The target is a DUF4367 domain-containing protein from Blautia.

Target sequence: MSFDYQKNGDVVSFEQQKFNSKLIPSGDIIATVNGTNLYYVHYINKVVSDDYELTEQDKKDQASGKLVFSYDDSASQIDVSQVQSVNWNKDDIQYDLLQIDGKLSAGELADMAKEVINNRR

Starting minibinder sequence: MTEEELRRFFKENEEAVRRLLRARGVSDEEIERFLDSAEALIEAKGDADEITFRVGDGTLTIRLRQ

Predicted starting complex, target first:
């Protein structure tokens, strides 16, 4: 089960699920909070039709891992979105703070994750 | 999402919801007002794939997804 909060067109999604060995945190460690590592991933997703031909820049961006393609035959135009996530595992629960076309920086997402983790007041 | 599933969501996730709302700048007063009224709001929503609540200046959305 997941939930999100939208304010001024900016959406942050929060998802949690029971940890299993196939659901490990992904990305680079960008912070540690109370012994818990925060992992960050960021990529651009392009939704294209099956007959789309990659540009030379597309090929470079895909090779570097910052661009991902999704194929949809019903696509009438290229749909481009930015995906970023801060994710972590704690007490057998996998957590994910996600933005699609969000306005927060990596640091701001990490700060928000620290608030969620920051526990006992 | 059924009424019972939504009640279970709040029972199990109240702290996470509170922390997310606070991190997004919702005042403690508005957070507690929302949580206190959530039971009545749940009864009014009925069944849906996603349920929305206005909280502070924004919108909280809950989705049932496996």

Every structure and every change in binding described here is a computed prediction, and none has been confirmed by measurement.

The first trial makes the swap Glu15Asn in the binder's first helix, where the glutamate only grazes the target's Asn119. Should it be adopted, the target is predicted to be held about as tightly as before. Asparagine grazes the same residue, so the charge seems to matter little here. The starting design remains the parent, the best design so far and the one each swap is made on.

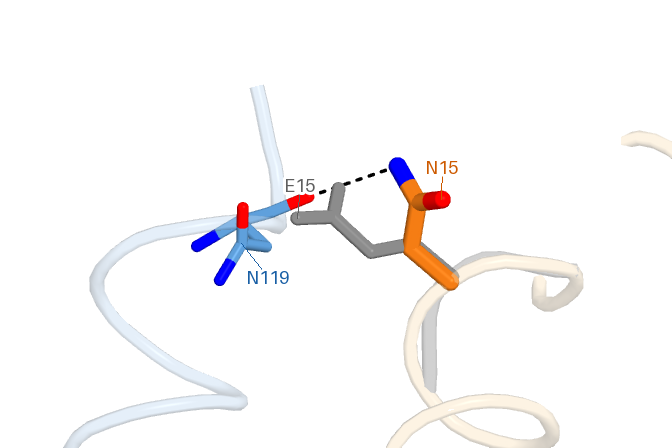
Glu15Asn beside the target's Asn119, with the old side chain gray, the new one orange and target residues blue. These views use one predicted model apiece and draw its polar contacts as dashes; a bond that most other predictions lack is treated as absent in the text.

The second trial pairs Arg19Glu with Leu20Phe on the same helix. Arg19 brushes the target's Glu115 and Asn119, while Leu20 rests in a hydrophobic patch formed by the target's Phe3, Tyr5, Val12 and Met112. In this variant, the binder's predicted hold is essentially unchanged. Glu19 lies against the target's Asn119, and Phe20 keeps the leucine's partners while adding Asp4, Phe14 and Leu97. The patch apparently has room for a ring, but the wider contact brings no evident benefit.

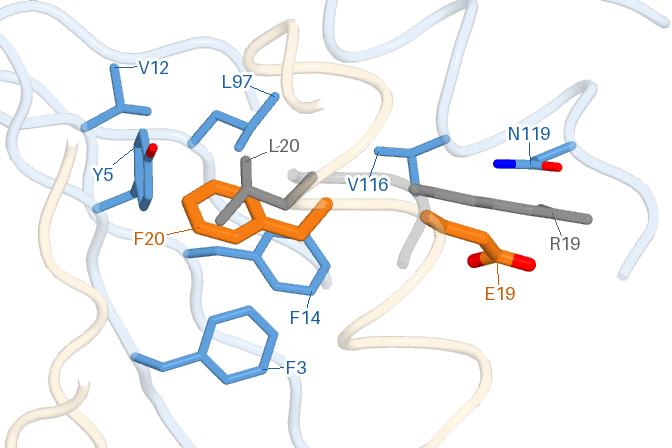
Leu20Phe and Arg19Glu with the target's Phe3, Tyr5, Val12, Phe14, Leu97 and Asn119.

Ile62Val shortens a side chain on the binder's second strand that makes only glancing contact with the target's Ser2 and Phe3. With this swap, modelled binding holds steady. Valine touches the same pair just as lightly, so the missing methyl group probably contributes little.

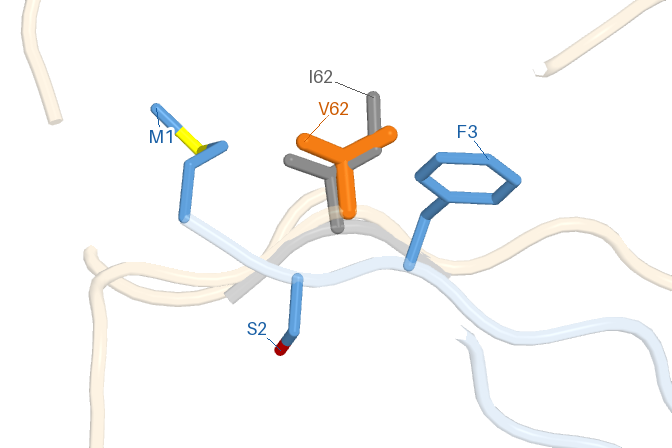
Ile62Val near the target's Met1, Ser2 and Phe3.

Val17Thr and Thr59Ile come together. In the helix, Val17 leans on the target's Phe3, and in the second strand, Thr59 shares a backbone hydrogen bond with the target's Gln6. If we introduce both, we can expect looser binding. The variant has no reliable modelled placement on the target. A hydroxyl facing the Phe3 ring is a plausible cost, though the two swaps cannot be separated.

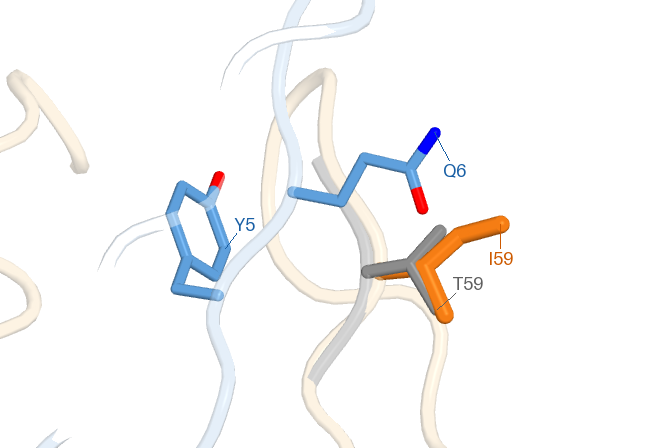
Thr59Ile with the target's Tyr5 and Gln6.

Gly56Asn adds a side chain in the loop between the binder's strands, where the glycine just reaches the target's Tyr5. Predicted binding after this swap is sharply reduced, and no convincing complex emerges. So light a contact does not explain the loss. Glycine may allow a turn geometry that positions the binder's Val55 and Gly58, both hydrogen-bonded to the backbone of the target's Tyr5.

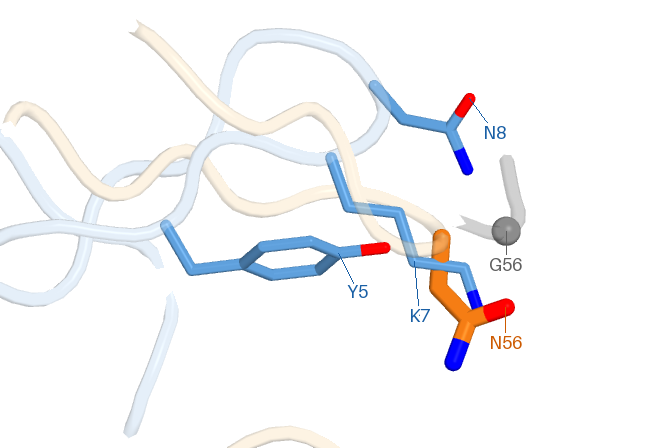
Gly56Asn near the target's Tyr5, Lys7 and Asn8.

Glu5Arg reverses a charge at a helix position with no lasting target contact, and Thr59Ala trims the strand residue paired with the target's Gln6. Should both be adopted, the target is expected to be held equally tightly. Arg5 also stays clear of the target, and Ala59 retains the hydrogen bond. That bond belongs to the main chain, which likely makes the threonine side chain dispensable.

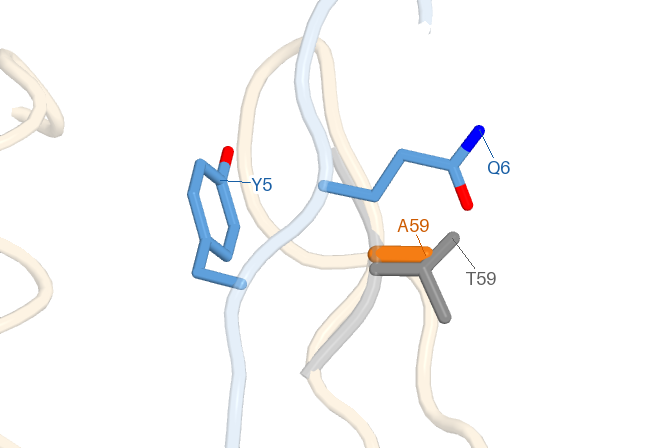
Thr59Ala alongside the target's Tyr5 and Gln6.

The next trial combines Leu20Lys and Arg24Phe. Leu20 sits in the target's hydrophobic patch. Arg24 lies across the target's Tyr5 and Val12 and ties to its Asp10 through a salt bridge and a hydrogen bond to the backbone. In the double variant, the computed hold is far weaker, and the binder's position is uncertain. Lysine would put a charge among nonpolar side chains, and phenylalanine cannot make either link to Asp10, so both swaps could be responsible.

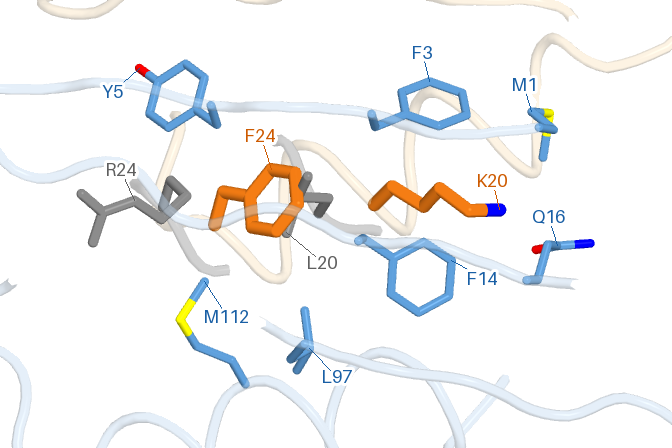
Arg24Phe and Leu20Lys with the target's Phe3, Tyr5, Phe14, Leu97 and Met112.

Glu5Tyr and Thr61Tyr introduce two aromatic rings. The binder's Glu5 is away from the interface, while Thr61 pairs backbone to backbone with the target's Asp4. With these swaps, predicted binding stays level. The new Tyr5 finds no partner, whereas Tyr61 keeps the pairing and both touches and hydrogen-bonds to the target's Gln6. The helix picks up contacts with the target's Met1, Phe14 and Glu115, but the binder's Arg63 loses its backbone bond to the target's Ser2. These changes may offset one another.

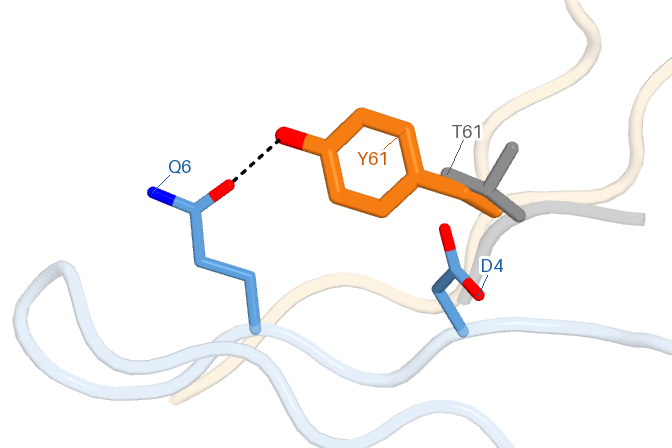
Thr61Tyr with the target's Asp4 and Gln6.

Gly58Ser alters the start of the second strand, where the glycine hydrogen-bonds to the backbone of the target's Tyr5. If we introduce it, the prediction is much looser binding, with no well-defined docking position. Serine has the same main-chain bonding groups, so the likely trouble is crowding by its side chain or a backbone conformation that suits only glycine.

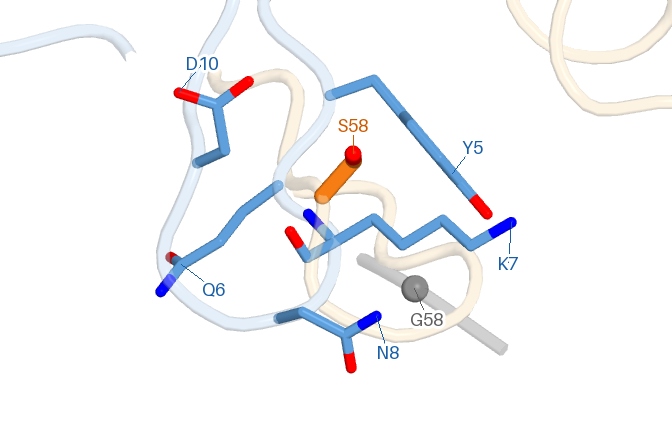
Gly58Ser near the target's Tyr5, Gln6, Lys7, Asn8 and Asp10.

Arg19Glu is now tried alone, replacing the arginine that skims the target's Glu115 and Asn119. Modelled binding afterward is about the same. Glu19 lies against the target's Glu115, and the binder's Glu15 also comes near that acid, while Arg24 gains a hydrogen bond to the backbone of the target's Lys7. Water may soften the repulsion at this edge of the interface. The result also suggests that Leu20Phe was roughly neutral in the second trial.

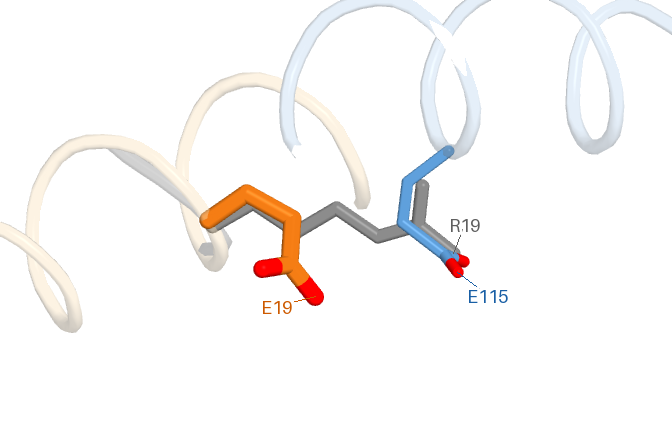
Arg19Glu next to the target's Glu115.

Leu20Lys returns, this time with Leu21Ile. Leu20 contacts the target's Phe3, Tyr5, Val12 and Met112, and Leu21 rests on that same tyrosine. Should the pair be adopted, the target is predicted to be held more weakly. No dependable pose is found. Both variants carrying Lys20 lose ground, which points to the cost of burying a charge, although lysine is never tested alone and the branched isoleucine could also fit poorly.

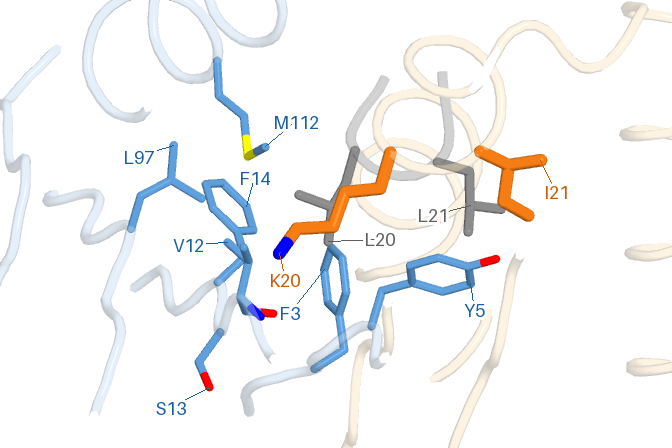
Leu20Lys and Leu21Ile with the target's Phe3, Tyr5, Val12, Phe14, Leu97 and Met112.

Val17Ile enlarges a helix residue lying on the target's Phe3, and Arg54Pro changes a first-strand residue with no consistent target contact. In this variant, the expected hold is unchanged. Ile17 still meets Phe3, and Pro54 stays out of the interface. Set beside the earlier variant containing threonine, this is consistent with position 17 preferring a nonpolar side chain, without proving it.

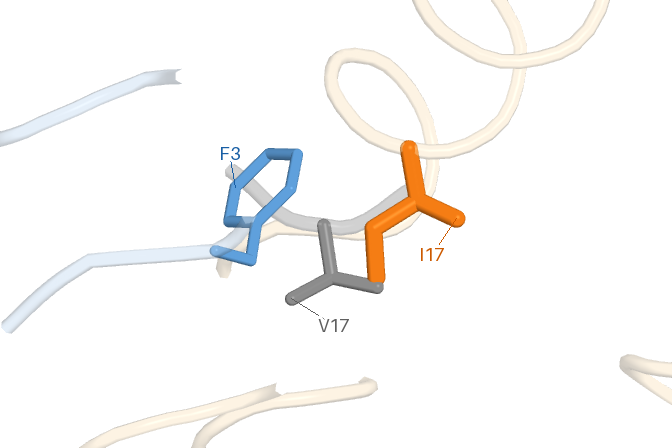
Val17Ile against the target's Phe3.

Asn13Asp accompanies Arg63Pro. Asn13, in the helix, lightly touches the target's Gln16, while Arg63 makes a backbone hydrogen bond to the target's Ser2 and a salt bridge to its Asp4. With both swaps, computed binding holds steady. Yet neither new residue keeps a regular contact, and the binder docks differently. Proline lacks both the amide hydrogen and the charge of arginine, so the contacts do not explain the even result, and the altered pose limits what it says about the original interface.

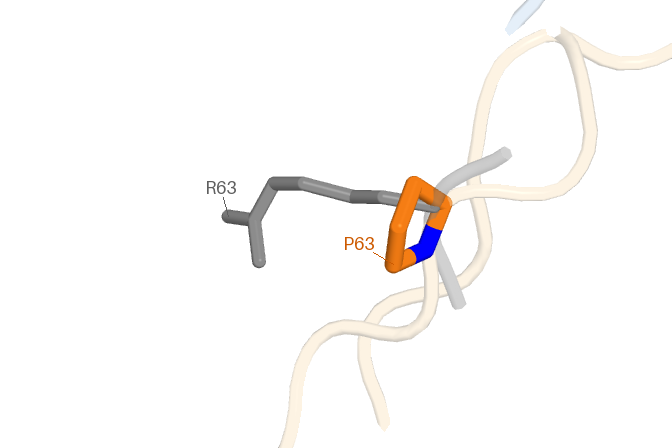
Arg63Pro, with no target residue close enough to be drawn.

Leu20Val and Arg24Gln shorten two helix side chains, the leucine in the hydrophobic patch and the arginine that spans the target's Tyr5, Val12 and Asp10. If we introduce them, the model shows tighter binding. Val20 touches just Phe3 and Val12 on the target. Gln24 still covers Tyr5 and Val12, and hydrogen-bonds to the backbone of the target's Lys7 while giving up the salt bridge. The binder's Ala16 and Ala23 now reach the target's Phe14 and Leu104, respectively, and its Glu15 approaches the like-charged Glu115. Smaller side chains may let the helix settle more snugly, but neither swap can be credited alone. This variant becomes the parent.

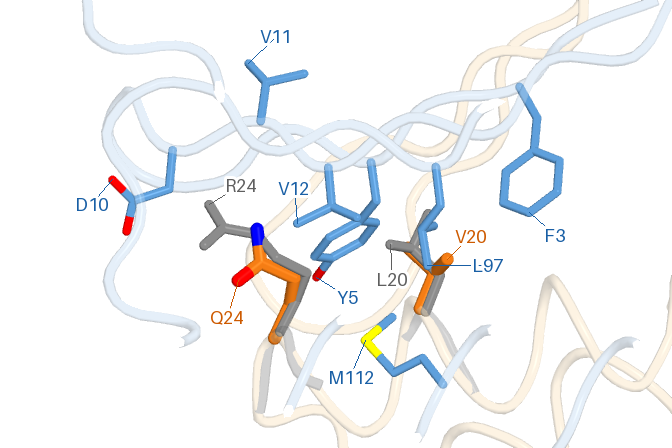
Arg24Gln and Leu20Val with the target's Phe3, Tyr5, Asp10, Val12 and Met112.

Ala16Leu enlarges a helix residue that, in the new parent, faces the target's Phe3, Phe14 and Val116. Predicted binding after this swap is improved. Leucine meets the same three residues and probably fills the nonpolar space between them more completely. Nearby, the binder's Phe9 gains contact with the target's Ser2 and Gln16, and its Asn13 trades a hydrogen bond to Gln16 for contact with Phe14. The binder's Glu15 and Arg19 ease away from the target's Asn119 and Glu115. Leu16 is carried forward into the parent.

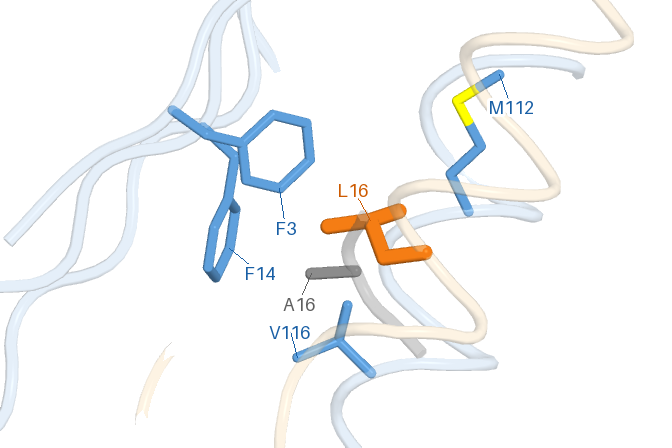
Ala16Leu among the target's Phe3, Phe14, Met112 and Val116.

Val20Phe is paired with Ala23Ser. Val20 sits on the target's Phe3 and Val12, and Ala23 lies at the fringe of the target's Leu104 and Met112. Should these swaps be adopted, the target is expected to be held less tightly. Phe20 extends to the target's Ser13, Leu97 and Met112, Ser23 presses on its Leu104, and Ile62 reaches its Phe3, but the packing just gained by Phe9 and Asn13 disappears. A ring was tolerated at position 20 when position 16 was alanine, so it may now compete with Leu16 for space. Serine's hydroxyl beside a leucine could also be to blame.

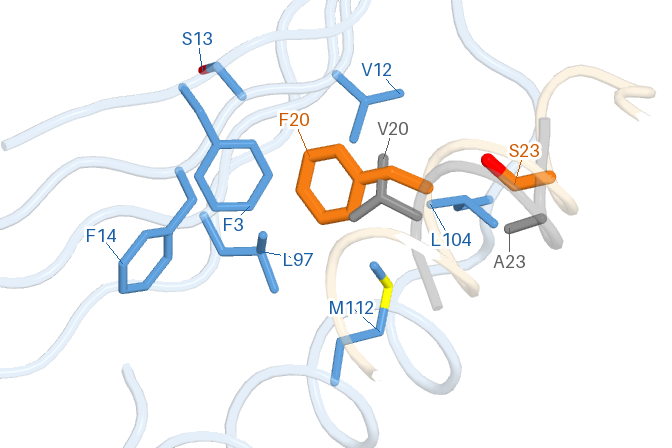
Val20Phe and Ala23Ser with the target's Phe3, Val12, Ser13, Leu97, Leu104 and Met112.

Glu3Lys and Arg19His both fall in the first helix. Glu3 has no stable target contact, while Arg19 in this parent lies on the target's Met112 and forms a salt bridge with its Glu115. In this variant, the binder's predicted hold is stronger. Lys3 remains out of contact, and His19 rests on the target's Asp111 and Met112 and hydrogen-bonds to Glu115. The recent packing by Phe9 and Asn13 is lost here too, so that loss alone is unlikely to explain the previous trial. The compact histidine ring is the likelier source of the gain, though Lys3 could help by making the binder less negative. Both swaps enter the parent.

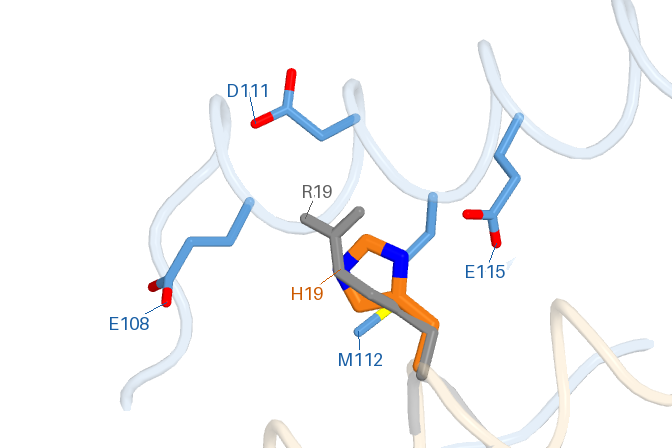
Arg19His with the target's Glu108, Asp111, Met112 and Glu115.

Glu15Asn is revisited on this parent, where the binder's glutamate sits close to the target's Glu115. With the swap, modelled binding stays much the same. Asparagine removes the like-charge pairing and only brushes the target's Glu115 and Asn119, suggesting that the repulsion costs little. The parent keeps Glu15.

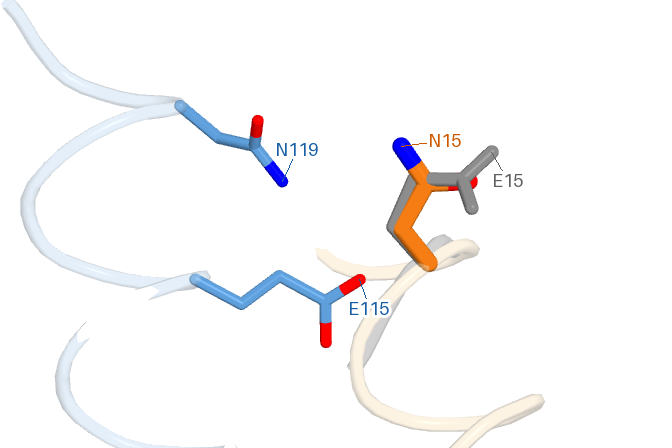
Glu15Asn near the target's Glu115 and Asn119.

The best design overall carries Glu3Lys, Ala16Leu, Arg19His, Leu20Val and Arg24Gln. It is predicted to bind far better than the starting design, and its interface is modelled with confidence.

Final sequence: MTKEELRRFFKENEELVRHVLRAQGVSDEEIERFLDSAEALIEAKGDADEITFRVGDGTLTIRLRQ

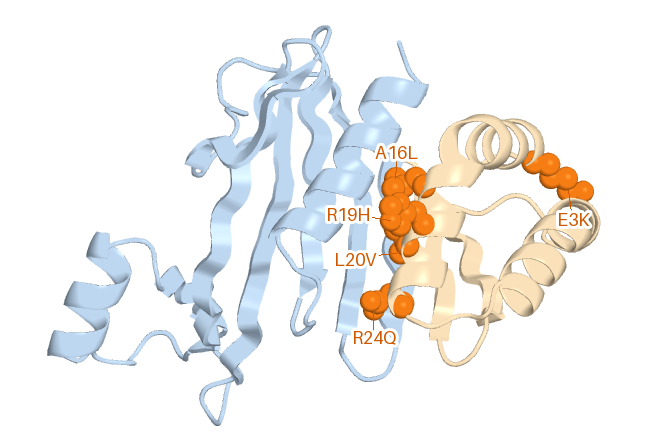
The whole final complex, with the target pale blue, the binder pale orange and the side chains that differ from the start shown as orange spheres.

Against this target, the predictions favor a binder that pairs a strand with the target's Ser2 to Gln6 and lays a helix over the adjoining hydrophobic patch. The pairing runs through the main chain of binder positions 59, 61 and 63, and tolerates alanine at 59 and tyrosine at 61. Gly56 and Gly58, near the target's Tyr5, are best left as glycines, since a side chain at either brings a large predicted loss.

On the helix, the predictions favor nonpolar side chains around the target's Phe3, Tyr5, Val12, Phe14, Met112 and Val116: Phe9, leucine at 16, valine or isoleucine at 17, a compact valine at 20, and Leu21. At the rim, they favor histidine at 19, facing the target's Asp111 and Glu115, and glutamine at 24, hydrogen-bonding to its Lys7 and Asp10, though both arrive with a partner swap. Positions 5, 15, 54 and 62 accept the replacements tried. The choices to avoid, each seen only in combination, are lysine at 20 and phenylalanine at 20 alongside Leu16 and Ser23, with similar caution for threonine at 17 and phenylalanine at 24.